# Nanobody replacements against a STAS domain-containing protein

The target was a STAS domain-containing protein from Betaproteobacteria.

Target sequence: MEINQDKWSFSGDYTFNEIPIHIEQLNQTSIDNPIILDFTKLKNIDTSLLSFIFEIKRKANLSNQSVKLSKIPKNLINLASLYGVEKYLK

Starting nanobody, numbered sequentially along the chain: QVQLVESGGGLVQAGGSLRLSCAASGFTFSVWRMEWYRQAPGKEREGVAWILAFGHGTRYADSVKGRFTISRDNAKNTVYLQMNSLKPEDTAVYYCNVRVLDSGIENVNYWGQGTQVTVSA

Predicted structure:
Amino acid sequence: MEINQDKWSFSGDYTFNEIPIHIEQLNQTSIDNPIILDFTKLKNIDTSLLSFIFEIKRKANLSNQSVKLSKIPKNLINLASLYGVEKYLK
Amino acid sequence: QVQLVESGGGLVQAGGSLRLSCAASGFTFSVWRMEWYRQAPGKEREGVAWILAFGHGTRYADSVKGRFTISRDNAKNTVYLQMNSLKPEDTAVYYCNVRVLDSGIENVNYWGQGTQVTVSA
Repeated sequence: MEINQDKWSFSGDYTFNEIPIHIEQLNQTSIDNPIILDFTKLKNIDTSLLSFIFEIKRKANLSNQSVKLSKIPKNLINLASLYGVEKYLK
Repeated sequence: QVQLVESGGGLVQAGGSLRLSCAASGFTFSVWRMEWYRQAPGKEREGVAWILAFGHGTRYADSVKGRFTISRDNAKNTVYLQMNSLKPEDTAVYYCNVRVLDSGIENVNYWGQGTQVTVSA
């Protein structure tokens, strides 16, 4: 993902094959301000994106920072609803 | 209510194996990271192994790498710890843990009651 200050842009595929790279990037990233996750350029996703969003929210919560999601694709919403966790995308 | 129930502990000789199970209920199991911790007598609780949501990544404490394997079965709401090549220093109470978001404000930790593992020389 590309980080421009408070905007975190998600481009391309976010599936189980990519998750270790994204987790490592998150581990090295400080959240010192409110952030916006932008999904405009997403392509293929699976449940790995849900788990990654939750890891971001956990890290932000530890620093008392809010996380806002922008341009959430319908398939991500449907996936979250299937697992009963749509409320955590707000 | 979130509940975690560990099982599978016992007495085993050094070099032996055990498989611990943690049955989870009261939350959407598959979307949360699950963790194993242990606490030896007179010591602080320490992290042993972690498995990401949906089972796509694992991490281990250096002391157990290559010997322990964490896995999960999301259909059974169960996380496992396969412990091979056990040593007396692995003797501890083993705890299952989950951290969930609470209304988007805080991480809330839930712990099981633990299962005793005793490794004899």

Every structure and outcome here was predicted by computer, and none was tested in the laboratory.

## Candidate 1: T28N and F54G

The binder received T28N in CDR1 and F54G in CDR2, and it underperformed the starting design in silico. One replacement exchanged a hydroxyl-bearing side chain for an amide, and the other removed an aromatic ring. Neither design could be placed reliably on the target, so no contact explained the difference. The starting design remained the baseline.

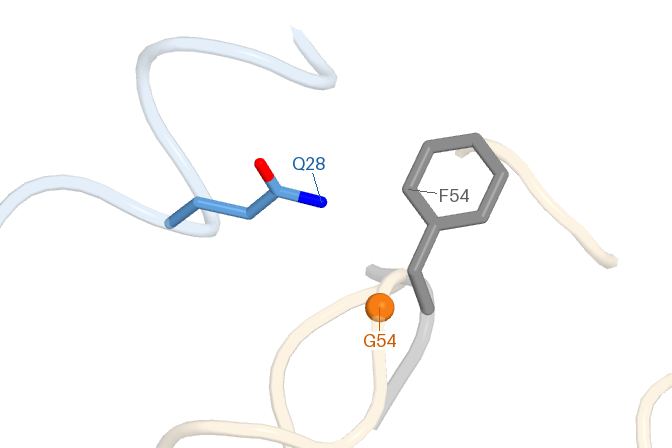
Binder F54G near target Q28, with the old binder laid onto the new pose, the old side chain in gray, the new one in orange and the target residue in blue. In every panel, a dashed line is a polar contact in that particular model; some don't hold up in repeat predictions, and the text doesn't count them.

## Candidate 2: F54Y and E106R

With F54Y in CDR2 and E106R in CDR3, predicted affinity fell. The pair added a hydroxyl to the binder's ring and reversed a loop charge. The binding mode remained uncertain, leaving the cause unknown, and both were dropped.

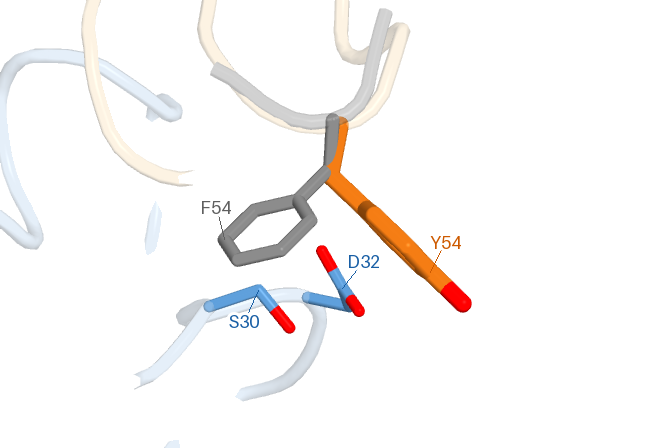
Binder F54Y near target S30 and D32, with the old binder superimposed on the new pose.

## Candidate 3: F54Q and L101I

Combining F54Q in CDR2 with L101I in CDR3 gave a candidate that underperformed the baseline in silico. Glutamine made binder position 54 polar, while isoleucine moved the branch at 101 closer to the backbone. There was still no trustworthy complex to interpret, and neither replacement was kept.

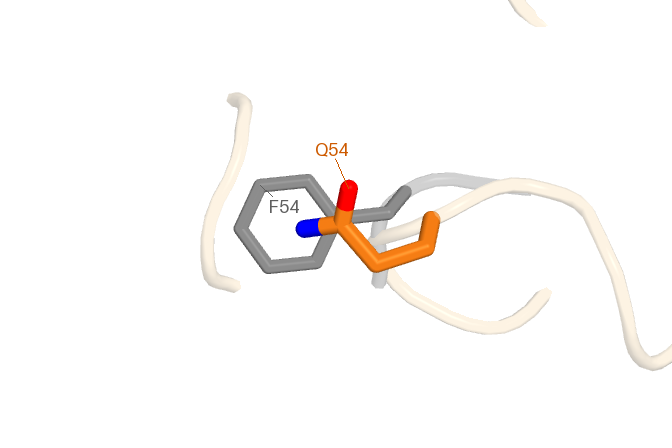
Binder F54Q, with the old binder laid onto the new pose and no target residue near enough to draw.

## Candidate 4: V31T and L52Y

Predicted affinity fell when V31T in CDR1 was paired with L52Y in CDR2. Each brought a hydroxyl to a hydrophobic binder position, and tyrosine added bulk. Without a dependable pose before or after, the loss could not be traced to either. The baseline stayed as it was.

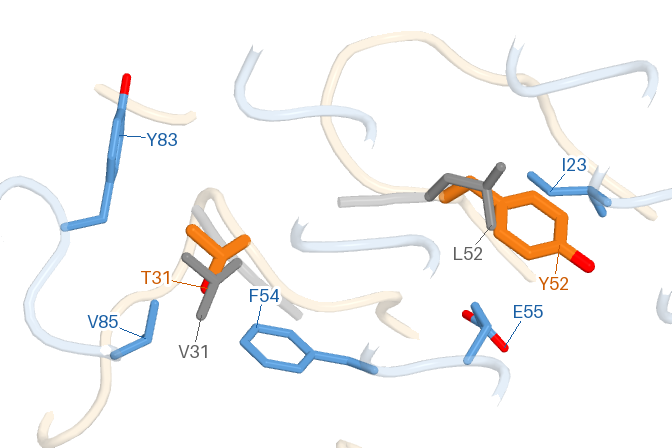
Binder V31T and L52Y with target I23, F54, E55, Y83 and V85.

## Candidate 5: G104D and I105M

The neighboring CDR3 replacements G104D and I105M outperformed the baseline in silico. For the first time, the nanobody took up a well-defined position on the target. Binder M105 lay against target Y88 and made a backbone hydrogen bond to target N61, while binder D104 found no consistent partner.

Methionine is flexible, and its sulfur interacts favorably with aromatic rings, which may have suited the tyrosine. Replacing glycine could also have restricted the loop's motion. Since the two arrived together, neither could take sole credit, and both entered the baseline.

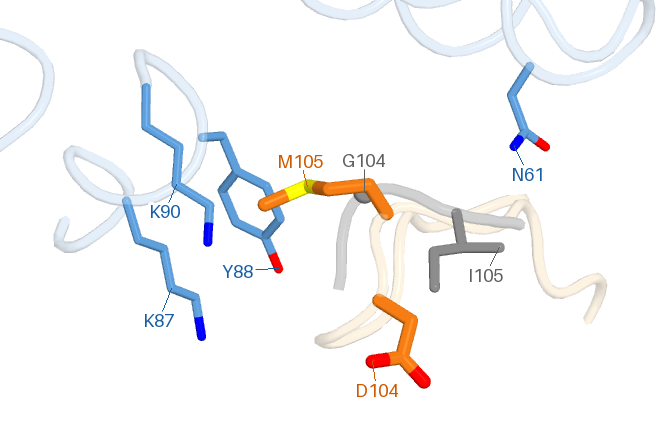
Binder I105M and G104D with target N61, K87, Y88 and K90.

## Candidate 6: L52I

L52I in CDR2 lowered predicted affinity. Binder L52 had rested against I23 on a target helix, but with isoleucine the placement of the nanobody became uncertain again. The two side chains are equal in size, so the problem was probably shape: isoleucine branches at the beta carbon, next to the backbone. Leucine was retained.

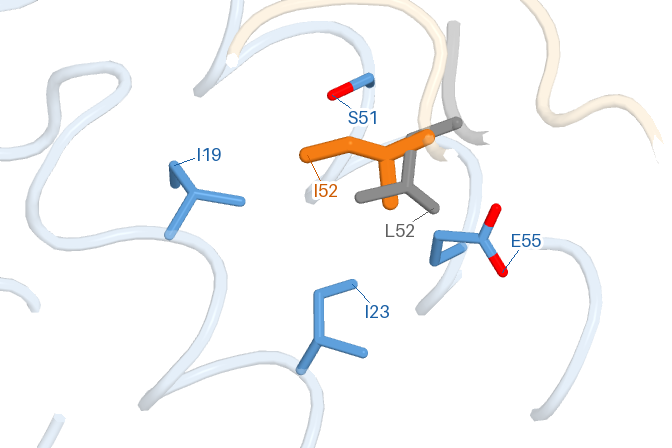
Binder L52I with target I19, I23, S51 and E55.

## Candidate 7: R99D

Predicted affinity rose with R99D in CDR3. Both the old arginine and the new aspartate sat against target R58. No salt bridge was identified, but replacing a positive charge with a negative one beside that arginine plausibly relieved repulsion.

The gain came even though binder A53 lost its packing against target S51, and binder E106 and the backbone of N107 lost hydrogen bonds to target N61. D99 was carried forward.

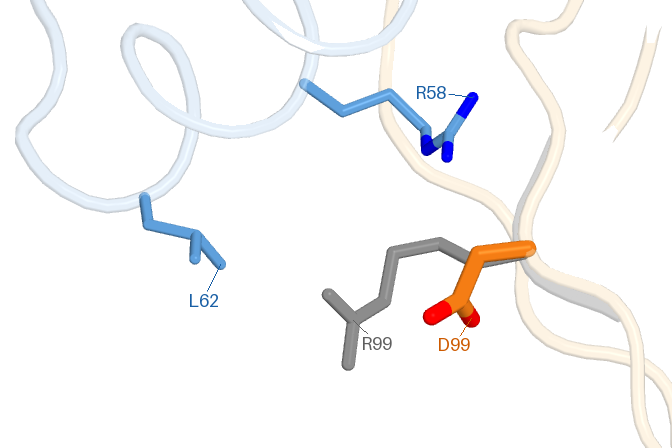
Binder R99D with target R58 and L62.

## Candidate 8: V31R and L101P

A candidate carrying V31R in CDR1 and L101P in CDR3 underperformed in silico. In the baseline, binder V31 touched target F54, while binder L101 nestled among target K57, R58 and Y88 and made a backbone hydrogen bond to Y88. Neither new residue held a lasting contact, and the nanobody adopted a different pose.

Arginine brought charge to a hydrophobic contact, while proline constrained the backbone and removed its amide hydrogen. Either could have disrupted the interface, and both were discarded.

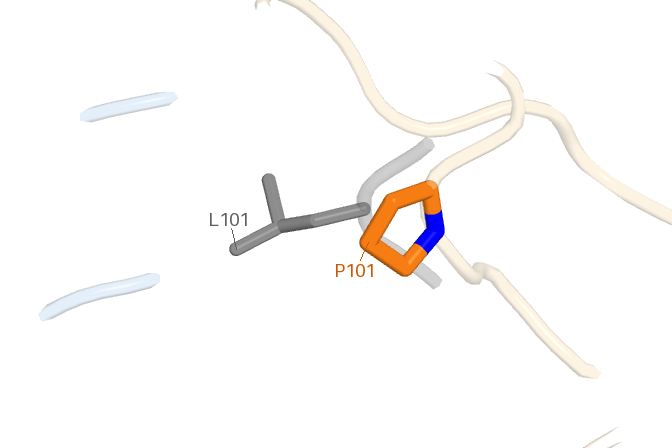
Binder L101P, with the old binder overlaid on the new pose and no target residue within drawing range.

## Candidate 9: D99E and L101I

Together, D99E and L101I in CDR3 left predicted affinity essentially unchanged. Binder E99 still met target R58, and I101 preserved leucine's contacts with target K57, R58 and Y88, including the backbone hydrogen bond. Elsewhere, binder T28 lost contact with target V85. Keeping an acid at 99 and a hydrophobic group at 101 appeared sufficient to maintain this region. The baseline kept D99 and L101.

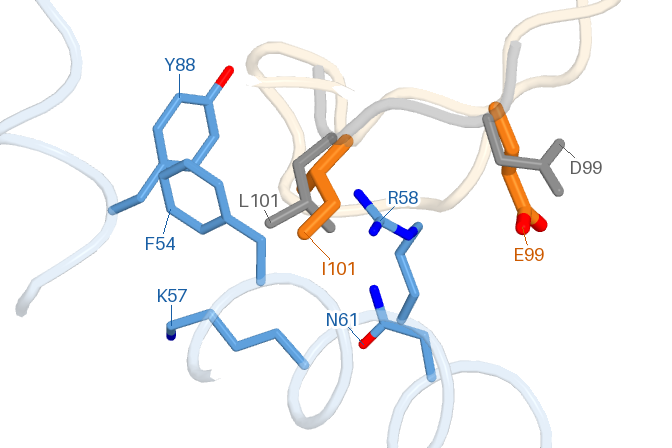
Binder L101I and D99E with target F54, K57, R58, N61 and Y88.

## Candidate 10: L52F and D102E

L52F in CDR2 with D102E in CDR3 roughly matched the baseline in silico. Phenylalanine contacted target I23 as leucine had, and either acid at binder position 102 only grazed target Y88.

Binder M105 gained packing against target N64, Q65 and S66 but lost its hydrogen bond to N61. Binder T28 and V31 also parted from target V85 and F54, respectively. Gains and losses may have cancelled, and the pair was not adopted.

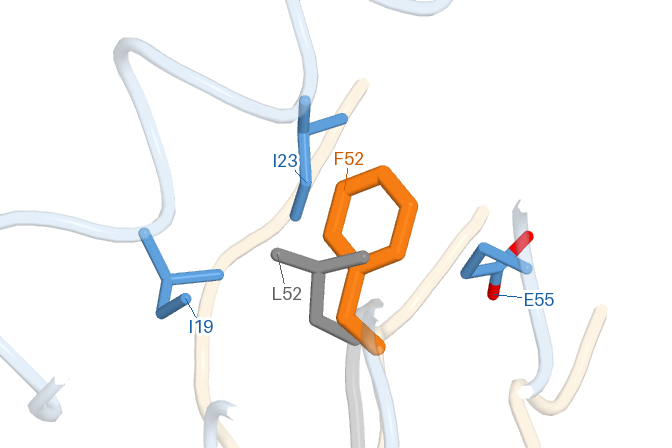
Binder L52F with target I19, I23 and E55.

## Candidate 11: L101W

With L101W in CDR3, predicted affinity fell. Tryptophan kept leucine's contacts and also reached target F54, while binder L52 and H56 gained contacts with target E55 and T47, respectively. However, binder V31 and W32 both lost their packing against target F54, and binder T28 left target V85. The large indole may have crowded CDR1 away from that surface. L101 stayed in the baseline.

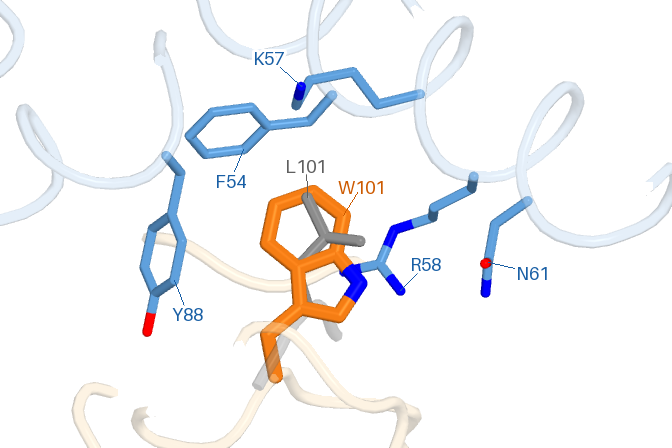
Binder L101W with target F54, K57, R58, N61 and Y88.

## Candidate 12: L101F

L101F, at the same CDR3 position, outperformed the baseline in silico. Phenylalanine added target F54 to the K57, R58 and Y88 contacts made by leucine. The backbone hydrogen bond to Y88 disappeared, as did the contacts of binder T28 with target V85 and binder V31 with target F54.

Unlike tryptophan, phenylalanine left binder W32 against target F54. Its ring was apparently large enough to span the two target aromatics without displacing that neighbor. F101 joined the baseline.

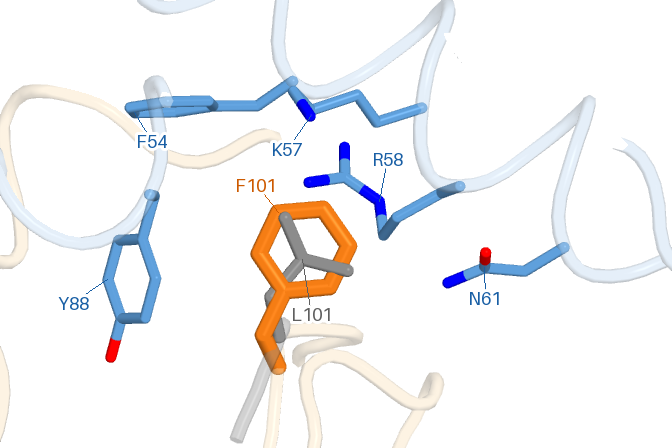
Binder L101F with target F54, K57, R58, N61 and Y88.

## Candidate 13: L52I

L52I, now tried alongside D99 and F101, underperformed in silico. Isoleucine kept the contact with target I23 and added S51 and E55. Binder V31, R33 and A53 gained packing against target V85, R58 and S51, respectively, but binder W32 lost target R58 and binder H56 lost target F16.

The beta branch may have nudged the loops into trading useful aromatic packing for poorer contacts, including one between two arginines. The baseline kept L52.

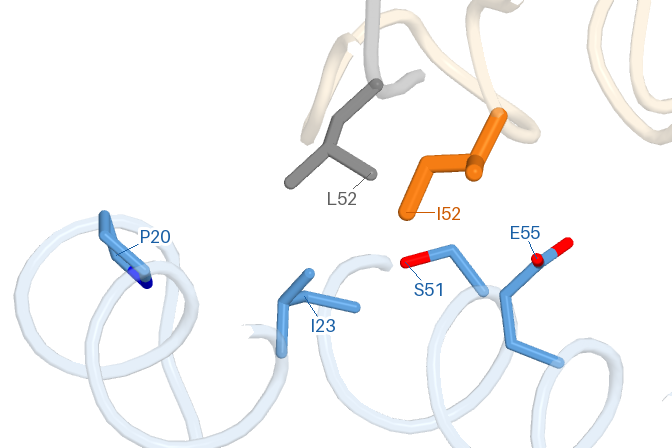
Binder L52I with target P20, I23, S51 and E55.

## Candidate 14: A53I

Predicted affinity fell sharply with A53I in CDR2. Alanine had only brushed target S51, whereas isoleucine pressed against it, and binder L52 gained a contact with target E55. A bulky hydrophobic group may have fitted poorly beside the small polar serine, although the contacts did not explain so large a loss. Alanine was retained.

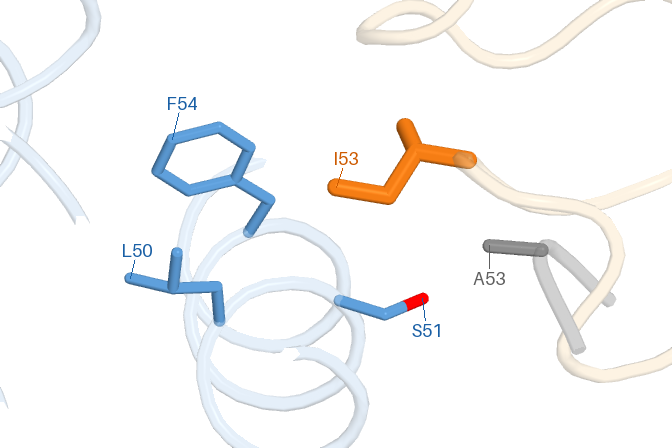
Binder A53I with target L50, S51 and F54.

## Candidate 15: F54G and D104N

F54G in CDR2 and D104N in CDR3 together raised predicted affinity. Binder F54 had lain against target F16, I19, P20 and S48, while glycine made only a glancing contact with S48. Neither aspartate nor asparagine at binder position 104 engaged the target consistently.

These contacts did not account for the gain. Glycine may have let CDR2 relax, or removing the charge at 104 may have helped. F54G had also appeared in candidate 1, but with another partner and no reliable pose, so its own effect was never isolated. Both replacements were carried forward.

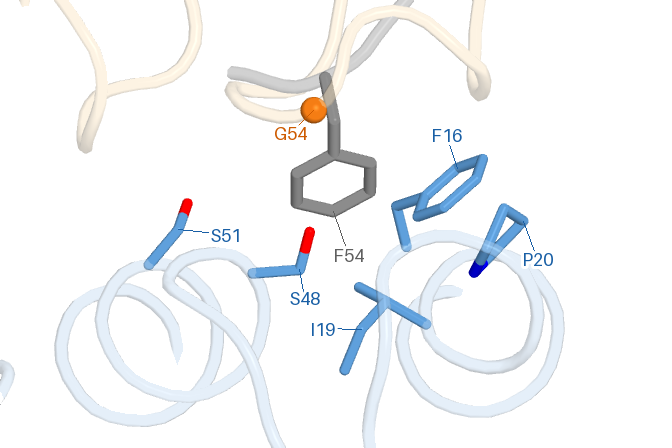
Binder F54G with target F16, I19, P20, S48 and S51.

## Candidate 16: A53I

Repeated next to the binder's new G54, A53I underperformed the baseline in silico. In place of alanine's light touch on target S51, isoleucine reached target F16, I19 and S48, part of the surface that binder F54 had covered. Meanwhile, binder L52 lost contact with target P20. Extra bulk at 53 seemed to disturb the loop's seating with or without the neighboring ring, and A53 stayed.

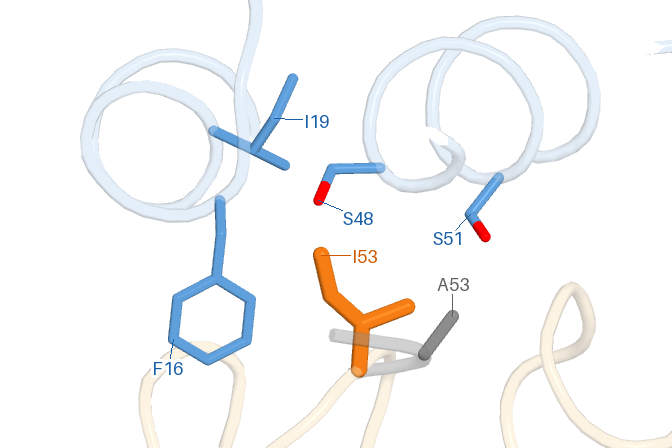
Binder A53I with target F16, I19, S48 and S51.

## Candidate 17: V100R

V100R in CDR3 underperformed in silico by a wide margin. Valine had made marginal contact with target R58, and arginine found no stable partner. The nanobody shifted, and binder L52 came away from target P20. Repulsion near target R58 was a plausible cause, although the longer side chain could also have distorted CDR3. The replacement was dropped.

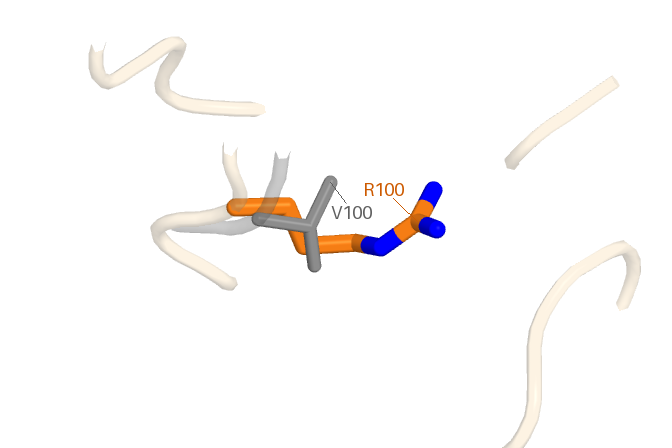
Binder V100R, with the old binder superimposed on the new pose and no target residue close enough to show.

## The final design

Candidate 15 was the best overall and far outperformed the starting design in silico. It differed from the start by F54G, R99D, L101F, G104N and I105M, and its interface was predicted with confidence.

Final sequence: QVQLVESGGGLVQAGGSLRLSCAASGFTFSVWRMEWYRQAPGKEREGVAWILAGGHGTRYADSVKGRFTISRDNAKNTVYLQMNSLKPEDTAVYYCNVDVFDSNMENVNYWGQGTQVTVSA

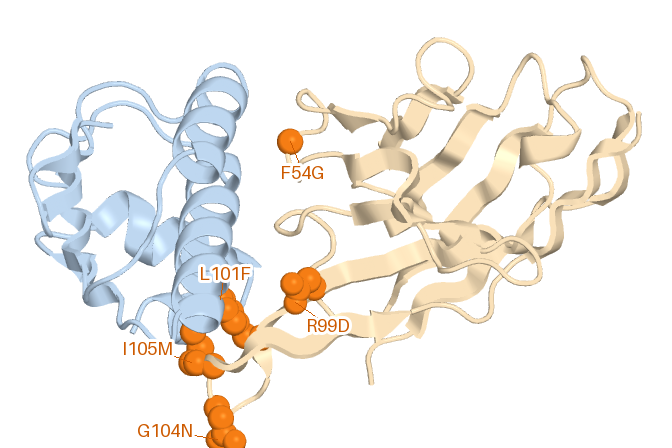
The whole final complex, with the target in pale blue, the binder in pale orange and side chains that differ from the start as orange spheres.

## What the predictions favored against this target

CDR3 covered the helical target surface formed by F54, K57, R58, N61 and Y88. At binder position 101, the predictions favored phenylalanine, which shared target F54, R58 and Y88 with binder W32. They preferred an acid to arginine at 99, beside target R58. Flexible, hydrophobic M105, introduced together with a replacement at 104, lay against target Y88, and both M105 and binder N107 hydrogen-bonded to target N61.

In CDR1, binder T28 and V31 rested against target Y83, and binder R33 formed a salt bridge with target E55 despite lying near target R58. These contacts were not tested individually. In CDR2, binder L52 covered target P20 and I23, and binder H56 met target F16. Here the predictions favored leucine at 52 and a small residue at 53, with glycine at 54 favored in combination with N104.

The choices to avoid, as computed, were arginine at binder positions 99 or 100, beta-branched isoleucine at 52 or 53, oversized tryptophan at 101, and the pairing of R31 with P101. Matching shape and charge appeared to matter more for predicted affinity than adding contacts.